The nanobody in these trials covered a hydrophobic pocket on the peptidyl-prolyl cis-trans isomerase FKBP1A, along with the loops on either side. Aromatic side chains lined the pocket, while the loops offered exposed backbone groups for hydrogen bonding.

Target sequence: MGVQVETISSGDGRTFPKRGQTCVVHYTGMLEDGKKFDSSRDRNKPFKFTLGKQEVIRGWEEGVAQMSVGQRAKLIISPDYAYGATGHPGIIPPHATLVFDVELLKLE

Starting nanobody: QVQLVESGGGLVQPGGRLRLSCAASGFTERIYSMQWYRQSPGTERELVAAIATESGITDYGDSVKGRFTISRDNAKTTVYLEMNSLKPEDTATYYCSAEVGIRRYWGRGTQVTVSS

Backbone model:
């Protein structure tokens, strides 16, 4: 399955990240049951990454690329696109499907 | 300065053995897991092996299972890949990676060539 993108709020529908652009996002990462394990919103600091450089888990590379500027979406990410069989015990179980609430704030 | 430095690559005959090392330094946050990936010309990077740094839980790509073993040192800053029964198909650049939260870091890679 990889990553499924479910829109929460529409973006502009025309400005999509390209390879080499820096994506500026806010996100909240959750387990399937809704338990939060990380959030840029709690830190009050947007998260930045450059698309196409494999700087983030694969589900983000493919999922955020489908979002337009201003969009907020739920990314449902299968384990093979996230942390796989190893997980991070105490934080993310092995074979966990993850849900990220991601808002694409801007491109730089 | 975060760094991942691979070593141990080289030229080896089919059926041979190699041991790769990846030393992690400069990380200020806990590394969740470390992995070996490989890439041949014209292909995408594929997972070879992964180890969760605290628990020691491992995972392997299907094509290397039973032949390769990932392990780590007691300080959890260096990972190893023991490669046995090497085949020409194992020829690739081998990359070390480390996961810290959602972010992933990469080494520069080390070449492994299996040929007679």
């Amino acid at each position: 399955m990889g990553v499924q993108v479910e829109t929460i709020s529409s973006g502009d529908g025309r400005t999509f990240p390209k390879r080499g652009q820096t994506c500026v996002v806010h996100y909240t990462g959750m387990l399937e049951d809704g338990k939060k394990f990380d959030s840029s919103r709690d830190r009050n600091k947007p998260f930045k990454f450059t698309l196409g450089k494999q700087e983030v888990i694969r589900g983000w590379e493919e999922g955020v690329a489908q979002m337009s500027v201003g969009q907020r979406a739920k990314l449902i990410i299968s384990p093979d696109y996230a942390y796989g069989a190893t997980g991070h015990p105490g934080i993310i179980p092995p074979h966990a499907t993850l849900v990220f609430d991601v808002e694409l704030l801007k491109l730089e | 300065q975060v760094q991942l430095v691979e070593s141990g690559g080289g030229l080896v005959q089919p059926g041979g053995r190699l041991r790769l090392s990846c030393a992690a330094s400069g990380f200020t946050e806990r590394i969740y897991s470390m992995q070996w990936y490989r890439q041949s010309p014209g292909t995408e990077r594929e997972l070879v092996a992964a180890i969760a740094t605290e628990s020691g839980i491992t995972d392997y790509g299907d094509s290397v299972k039973g032949r390769f073993t990932i392990s780590r040192d007691n300080a959890k800053t260096t990972v190893y890949l023991e490669m046995n029964s090497l085949k020409p198909e194992d020829t690739a650049t081998y990359y070390c990676s480390a996961e810290v939260g959602i972010r992933r870091y990469w080494g520069r890679g080390t070449q492994v060539t299996v040929s007679s």

Residues are numbered sequentially along each chain, without an antibody numbering scheme. The binder's CDR3 loop placed Ile102 among the target's Phe47, Ile57, Trp60 and Phe100. On one side, binder Arg103, Arg104 and Trp106 met target Lys48, Gln54 and Glu55. On the other, CDR1 and CDR2 lay against the target loop from Ala85 to Pro89.

All structures and effects of mutations described here were computed by modelling, not measured. Each trial mutated the best design so far, called the working design, and was compared with it.

## Trial 1: R104K

What R104K did to predicted binding was improve it. Binder Arg104, in CDR3, had made a backbone-to-backbone hydrogen bond with target Glu55. Lysine kept that bond and also rested against target Val56. Its slimmer tip may have let it settle closer to the loop while retaining the positive charge. Lys104 entered the working design.

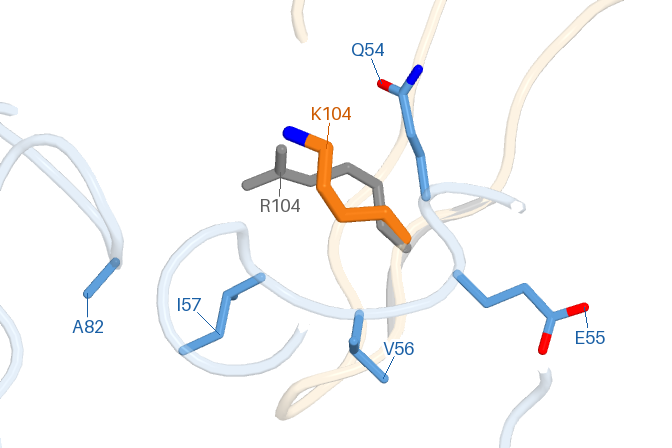
R104K beside target Gln54, Glu55, Val56 and Ile57, with the old side chain gray, the new one orange and target residues blue. Dashes in these pictures mark polar contacts in a single prediction; the discussion ignores those that don't recur across predictions.

## Trial 2: S33D/D59G

Binding was modelled for S33D/D59G, which hurt it severely. Binder Ser33, in CDR1, had only grazed target Thr86, and Asp59, in CDR2, had leaned on target Ala85. The variant could not be placed reliably on the target. Aspartate may have brought unwelcome charge near the loop's carbonyls, and glycine removed a contacting side chain, but their effects could not be separated. Both were dropped.

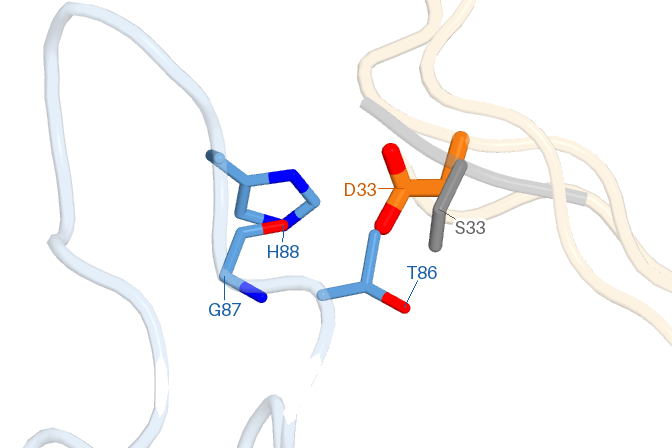
S33D near target Thr86, Gly87 and His88.

## Trial 3: D59L/E99I

For predicted binding to the target, D59L/E99I was harmful. Leu59 only brushed target Ala85, while Ile99, in CDR3, lay against target Tyr83 as glutamate had. Binder Arg103 gained a salt bridge to target Glu55, but binder Ile102 lost its backbone hydrogen bond to Tyr83. Replacing two acids with hydrophobic residues apparently bought no useful packing, and the working design stayed unchanged.

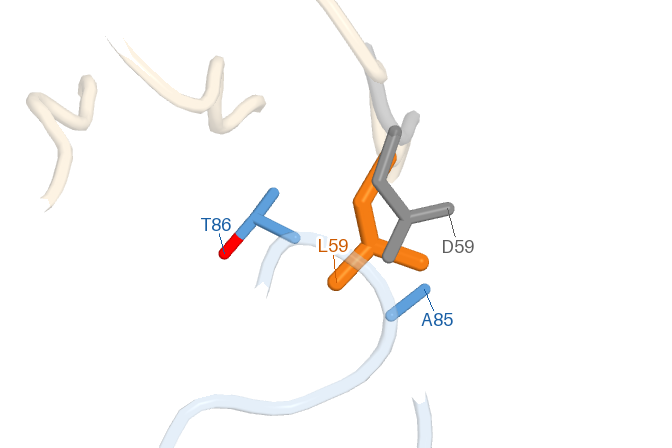
D59L near target Ala85 and Thr86.

## Trial 4: S33Q/I102V

Predicted affinity following S33Q/I102V turned out higher. Where serine had hardly reached the target, the longer Gln33 hydrogen-bonded to Thr86 and to the backbones of Tyr83 and Gly87. Binder Val102 stayed against the pocket's Phe47, Trp60 and Phe100 and kept the backbone bond to target Ile57, although it lost isoleucine's contact with Tyr27 and backbone bond to Tyr83. Glutamine's new bonds were a plausible source of the gain, but neither mutation was tested alone. Both were carried forward.

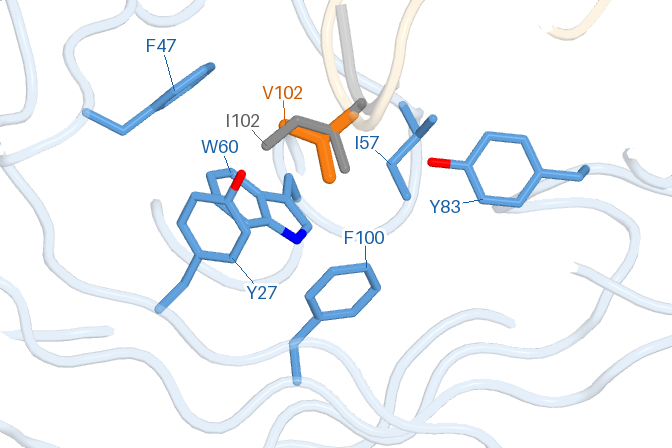
I102V among target Tyr27, Phe47, Ile57, Trp60, Tyr83 and Phe100.

## Trial 5: V102R

What V102R did to modelled binding was reduce it drastically. Valine had sat among the target's aromatic rings, and with arginine no dependable complex emerged. A long, charged side chain was probably both too large for this spot and too costly to strip of water. Val102 remained.

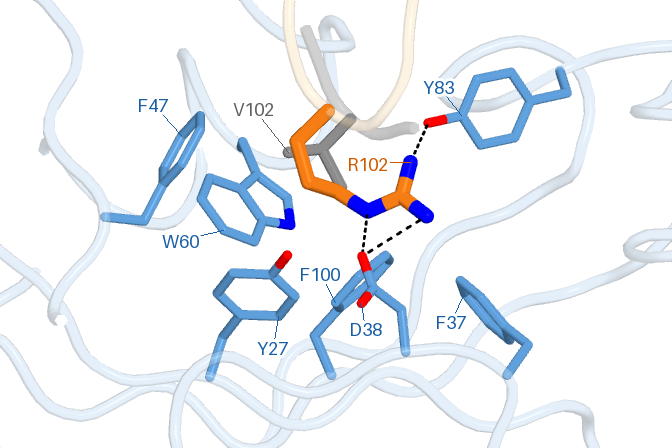
V102R with target Phe37, Asp38, Phe47, Trp60 and Phe100.

## Trial 6: Y32F/E99W

Binding was computed for Y32F/E99W, which hurt it greatly. Binder Tyr32, in CDR1, had packed against target Tyr83 and His88, with Glu99 also touching Tyr83. The variant's position on the target was uncertain. Phenylalanine removed only a hydroxyl, whereas tryptophan added a bulky double ring, so crowding at 99 was a reasonable but unproven explanation. Neither was kept.

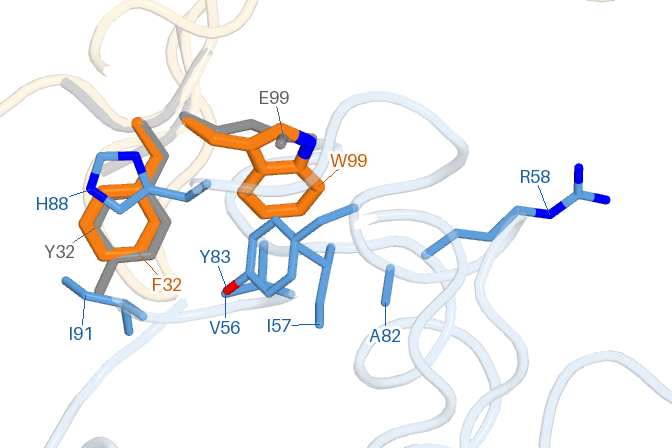
Y32F/E99W laid onto the earlier design's pose, near target Ile57, Ala82, Tyr83 and His88.

## Trial 7: Y32L/A52M

For binding to the target, Y32L/A52M was predicted to be very harmful, and it left no trustworthy binding arrangement. Leucine took away the flat ring that had met target Tyr83 and His88. Methionine put a long side chain in CDR2 where alanine had already touched target Thr86. Lost aromatic packing, crowding or both could have been responsible, and the pair was discarded.

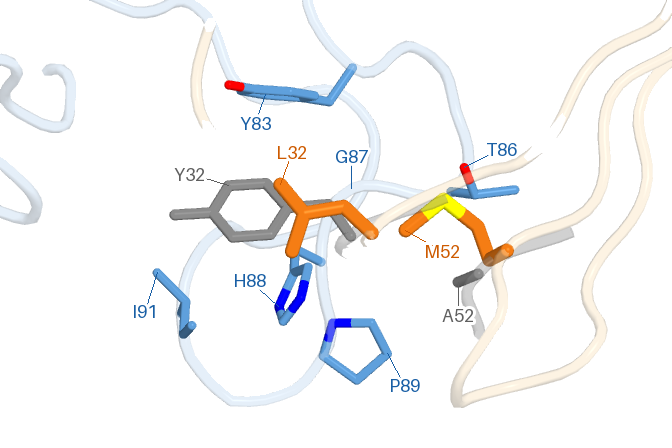
Y32L/A52M near target Tyr83, Thr86, His88 and Pro89.

## Trial 8: Y32K/R103K

Computed affinity following Y32K/R103K turned out far lower. Binder Arg103, in CDR3, had rested on target Phe47 and hydrogen-bonded to the backbone of target Lys48. The two lysines thus replaced flat groups that had lain against target rings, on opposite sides of the pocket. With no credible pose to inspect, the loss could not be assigned to either, and both were rejected.

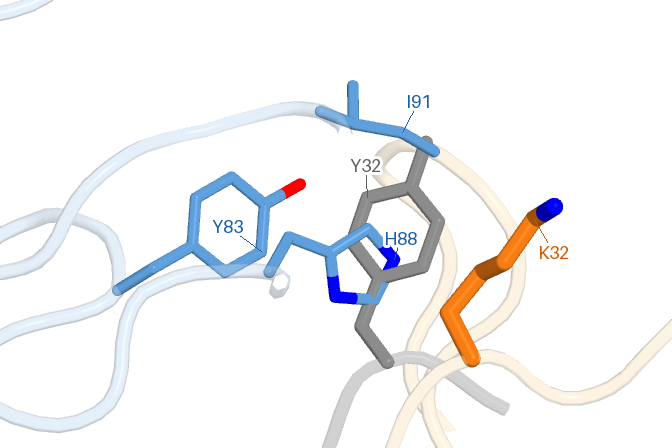
Y32K near target Tyr83, His88 and Ile91.

## Trial 9: V102L/K104R

What V102L/K104R did to predicted binding was reduce it sharply. Leu102 stayed in the pocket, picking up packing with target Tyr27 and Ile57 but losing Phe47. Arg104 lay against target Glu55 instead of Val56, and binder Tyr32 gained contact with target Ile91. The backbone bonds at 102 and 104 survived, so the contacts hardly explained so large a drop. Undoing the mutation from trial 1 probably contributed, and leucine may have fitted less well than β-branched valine. The working design stood.

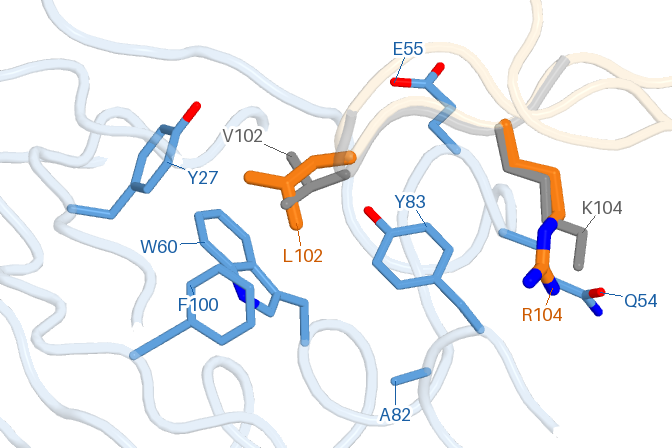
V102L/K104R with target Tyr27, Glu55, Trp60, Tyr83 and Phe100.

## Trial 10: Y32N

Binding was modelled for Y32N, which hurt it badly. Tyrosine's packing against target Tyr83 and His88 gave way to a complex that could not be resolved with confidence. This single mutation showed that binder position 32 mattered in itself, presumably because a short polar amide could not replace a broad ring. Tyr32 was retained.

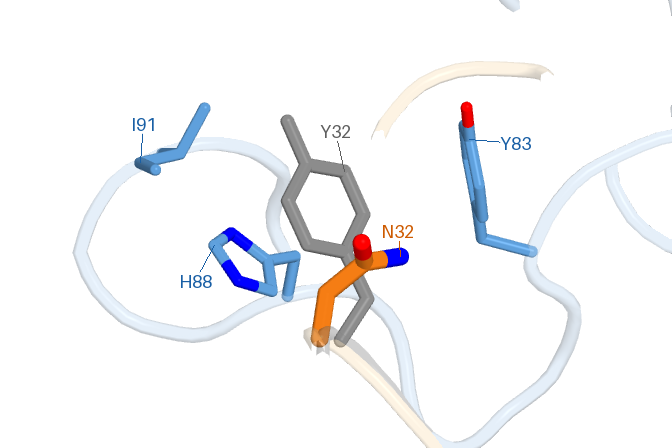
Y32N near target Tyr83, His88 and Ile91.

## Trial 11: R103K

For predicted binding to the target, R103K alone was harmful. Lysine still touched target Phe47 but lost the hydrogen bond to the backbone of target Lys48. Since the charge was preserved, arginine's reach and hydrogen-bonding geometry seemed to be what counted. The loss was milder than in trial 8, suggesting that Y32K had added damage there. Arg103 stayed.

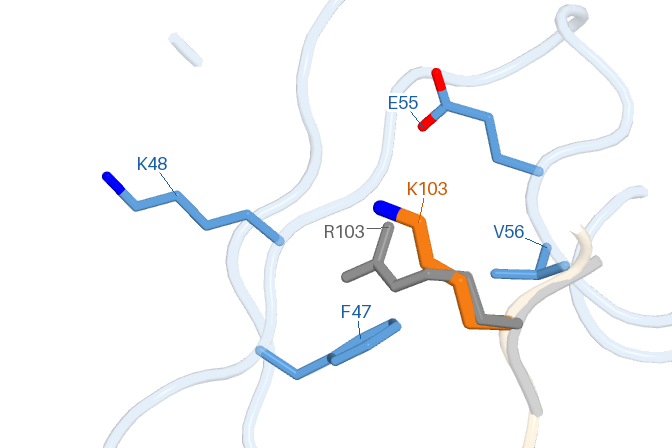
R103K near target Phe47, Lys48, Glu55 and Val56.

## Trial 12: A52S/S55F

Predicted affinity following A52S/S55F turned out higher. In CDR2, binder position 52 shifted its contact from target Thr86 to Pro89. Phe55 met that proline as serine had, and binder Glu54 joined them. Binder Tyr32 gained target Ile92, while Gln33 traded its hydrogen bond with Thr86 for simple packing. Aromatic rings often stack well on proline, which may explain the gain, although Ser52 could also have contributed. Both joined the working design.

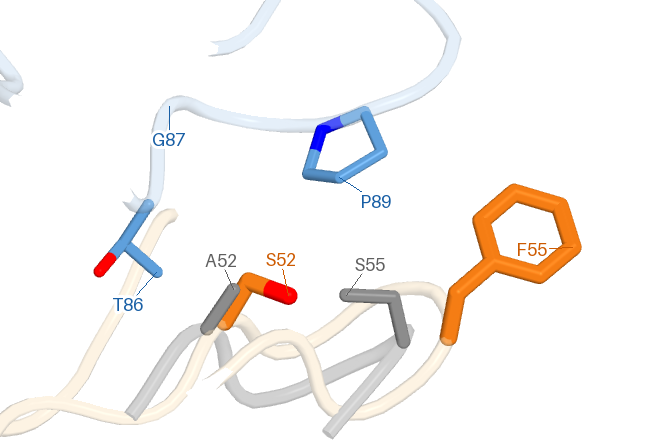
A52S/S55F beside target Thr86, Gly87 and Pro89.

## Trial 13: V102T/K104H

What V102T/K104H did to computed binding was reduce it steeply, leaving no reliable placement on the target. Threonine resembles valine in shape but would have brought a hydroxyl into the hydrophobic pocket. Histidine, shorter than lysine and mostly uncharged, may not have reproduced the contact with target Val56. Either could have been costly, and neither was adopted.

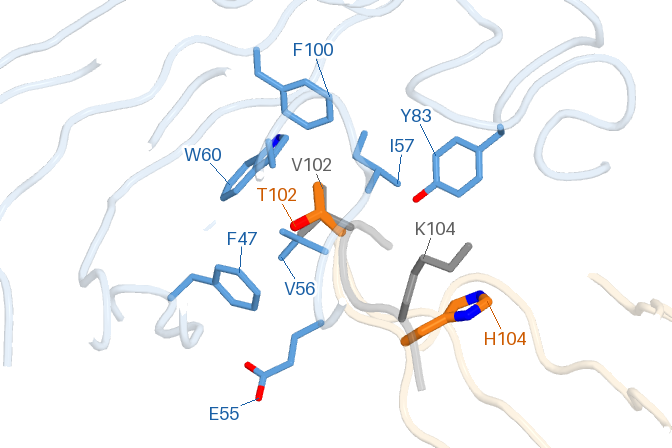
V102T/K104H with target Phe47, Glu55, Val56, Trp60 and Phe100.

## Trial 14: G101M

Binding was modelled for G101M, which hurt it heavily. Binder Gly101, next to the pocket residue in CDR3, had hydrogen-bonded through its backbone to target Tyr83. With methionine, the docking became uncertain. That close approach may have left no room for a large side chain, or required a backbone shape that favors glycine. Gly101 was kept.

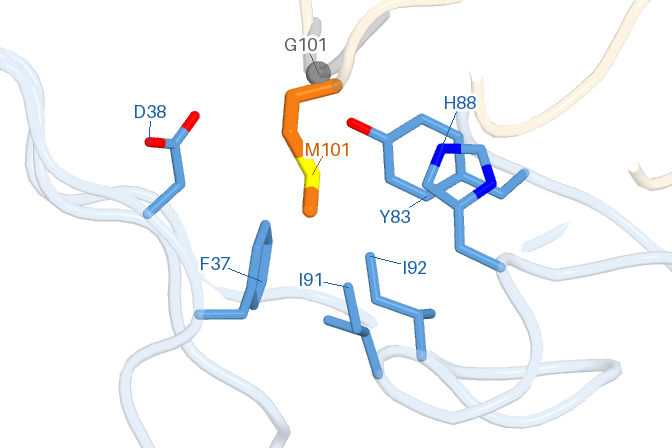
G101M near target Phe37, Asp38, Tyr83 and His88.

## Trial 15: Y32F/E99K

For predicted binding to the target, Y32F/E99K was inconsequential. Phe32 preserved tyrosine's contacts with target Tyr83, His88 and Ile92, suggesting that the ring mattered more than the hydroxyl. It also made tryptophan the likelier culprit in trial 6, although the working design had since changed. Lys99 still met Tyr83 and added packing with target Ile57 and a hydrogen bond to the backbone of target Ala82. These contacts brought the pair no net gain, so it was set aside.

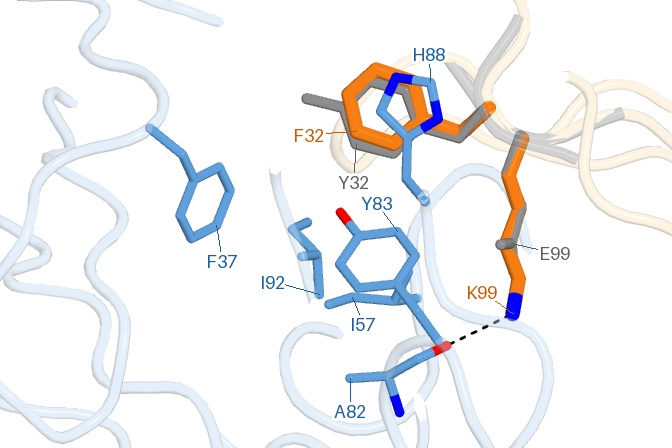
Y32F/E99K with target Ile57, Ala82, Tyr83, His88 and Ile92.

## Trial 16: E99T

Modelled affinity following E99T turned out higher. Binder Thr99 lay against target Tyr83 just as glutamate had, so the contacts did not account for the improvement. A compact, uncharged but polar residue may have been easier to accommodate at the pocket's rim. Thr99 was carried forward.

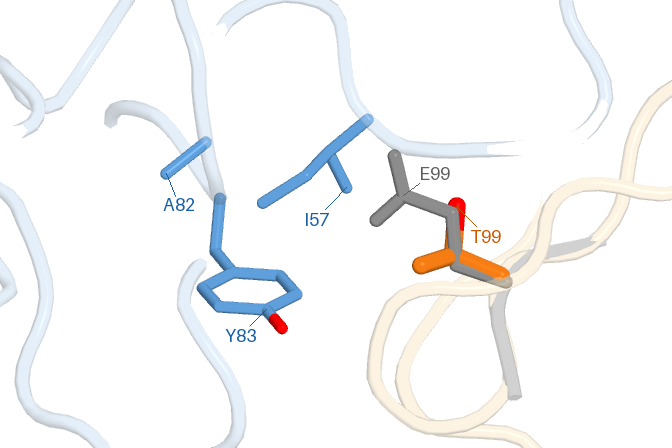
E99T near target Ile57, Ala82 and Tyr83.

## What the target wants from a binder

The best design overall carried S33Q/A52S/S55F/E99T/I102V/R104K. It had a confidently modelled interface and was predicted to bind far better than the starting nanobody.

Final nanobody: QVQLVESGGGLVQPGGRLRLSCAASGFTERIYQMQWYRQSPGTERELVAAISTEFGITDYGDSVKGRFTISRDNAKTTVYLEMNSLKPEDTATYYCSATVGVRKYWGRGTQVTVSS

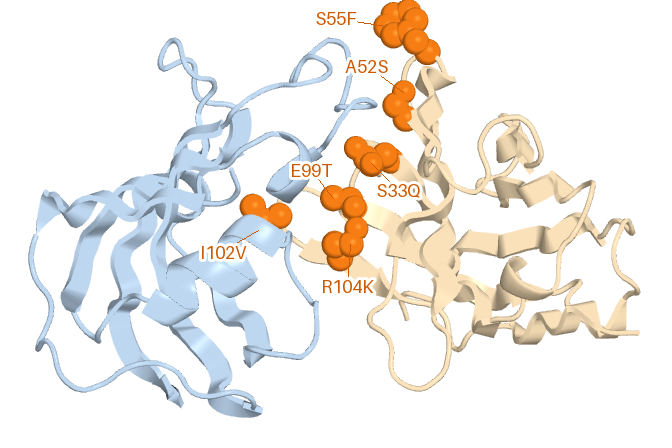
The whole final complex, with the target pale blue, the binder pale orange and side chains that differ from the start as orange spheres.

At the pocket, the predictions favor a compact hydrophobic residue at binder position 102, with valine meeting target Phe47, Trp60 and Phe100. Around it they favor glycine at 101, arginine at 103 to reach the target's Lys48 backbone, and lysine at 104 against target Val56. Backbone hydrogen bonds to target Glu55, Ile57 and Tyr83 support this stretch, and binder framework residue Trp106, never varied, meets target Gln54.

Along the opposite loop, they favor an aromatic ring at binder position 32, against target Tyr83, His88 and Ile92, and threonine at 99. Binder Gln33, bonding to the loop, and Ser52 and Phe55, against target Pro89, also belong to the favored design, though each arrived as part of a pair.

The clearest things to avoid, according to the predictions, are arginine at binder position 102, bulk at 101, loss of the ring at 32 and lysine at 103. Paired mutations also cast doubt on leucine or threonine at 102, bulky residues at 52 or 99, aspartate at 33 and replacement of Asp59.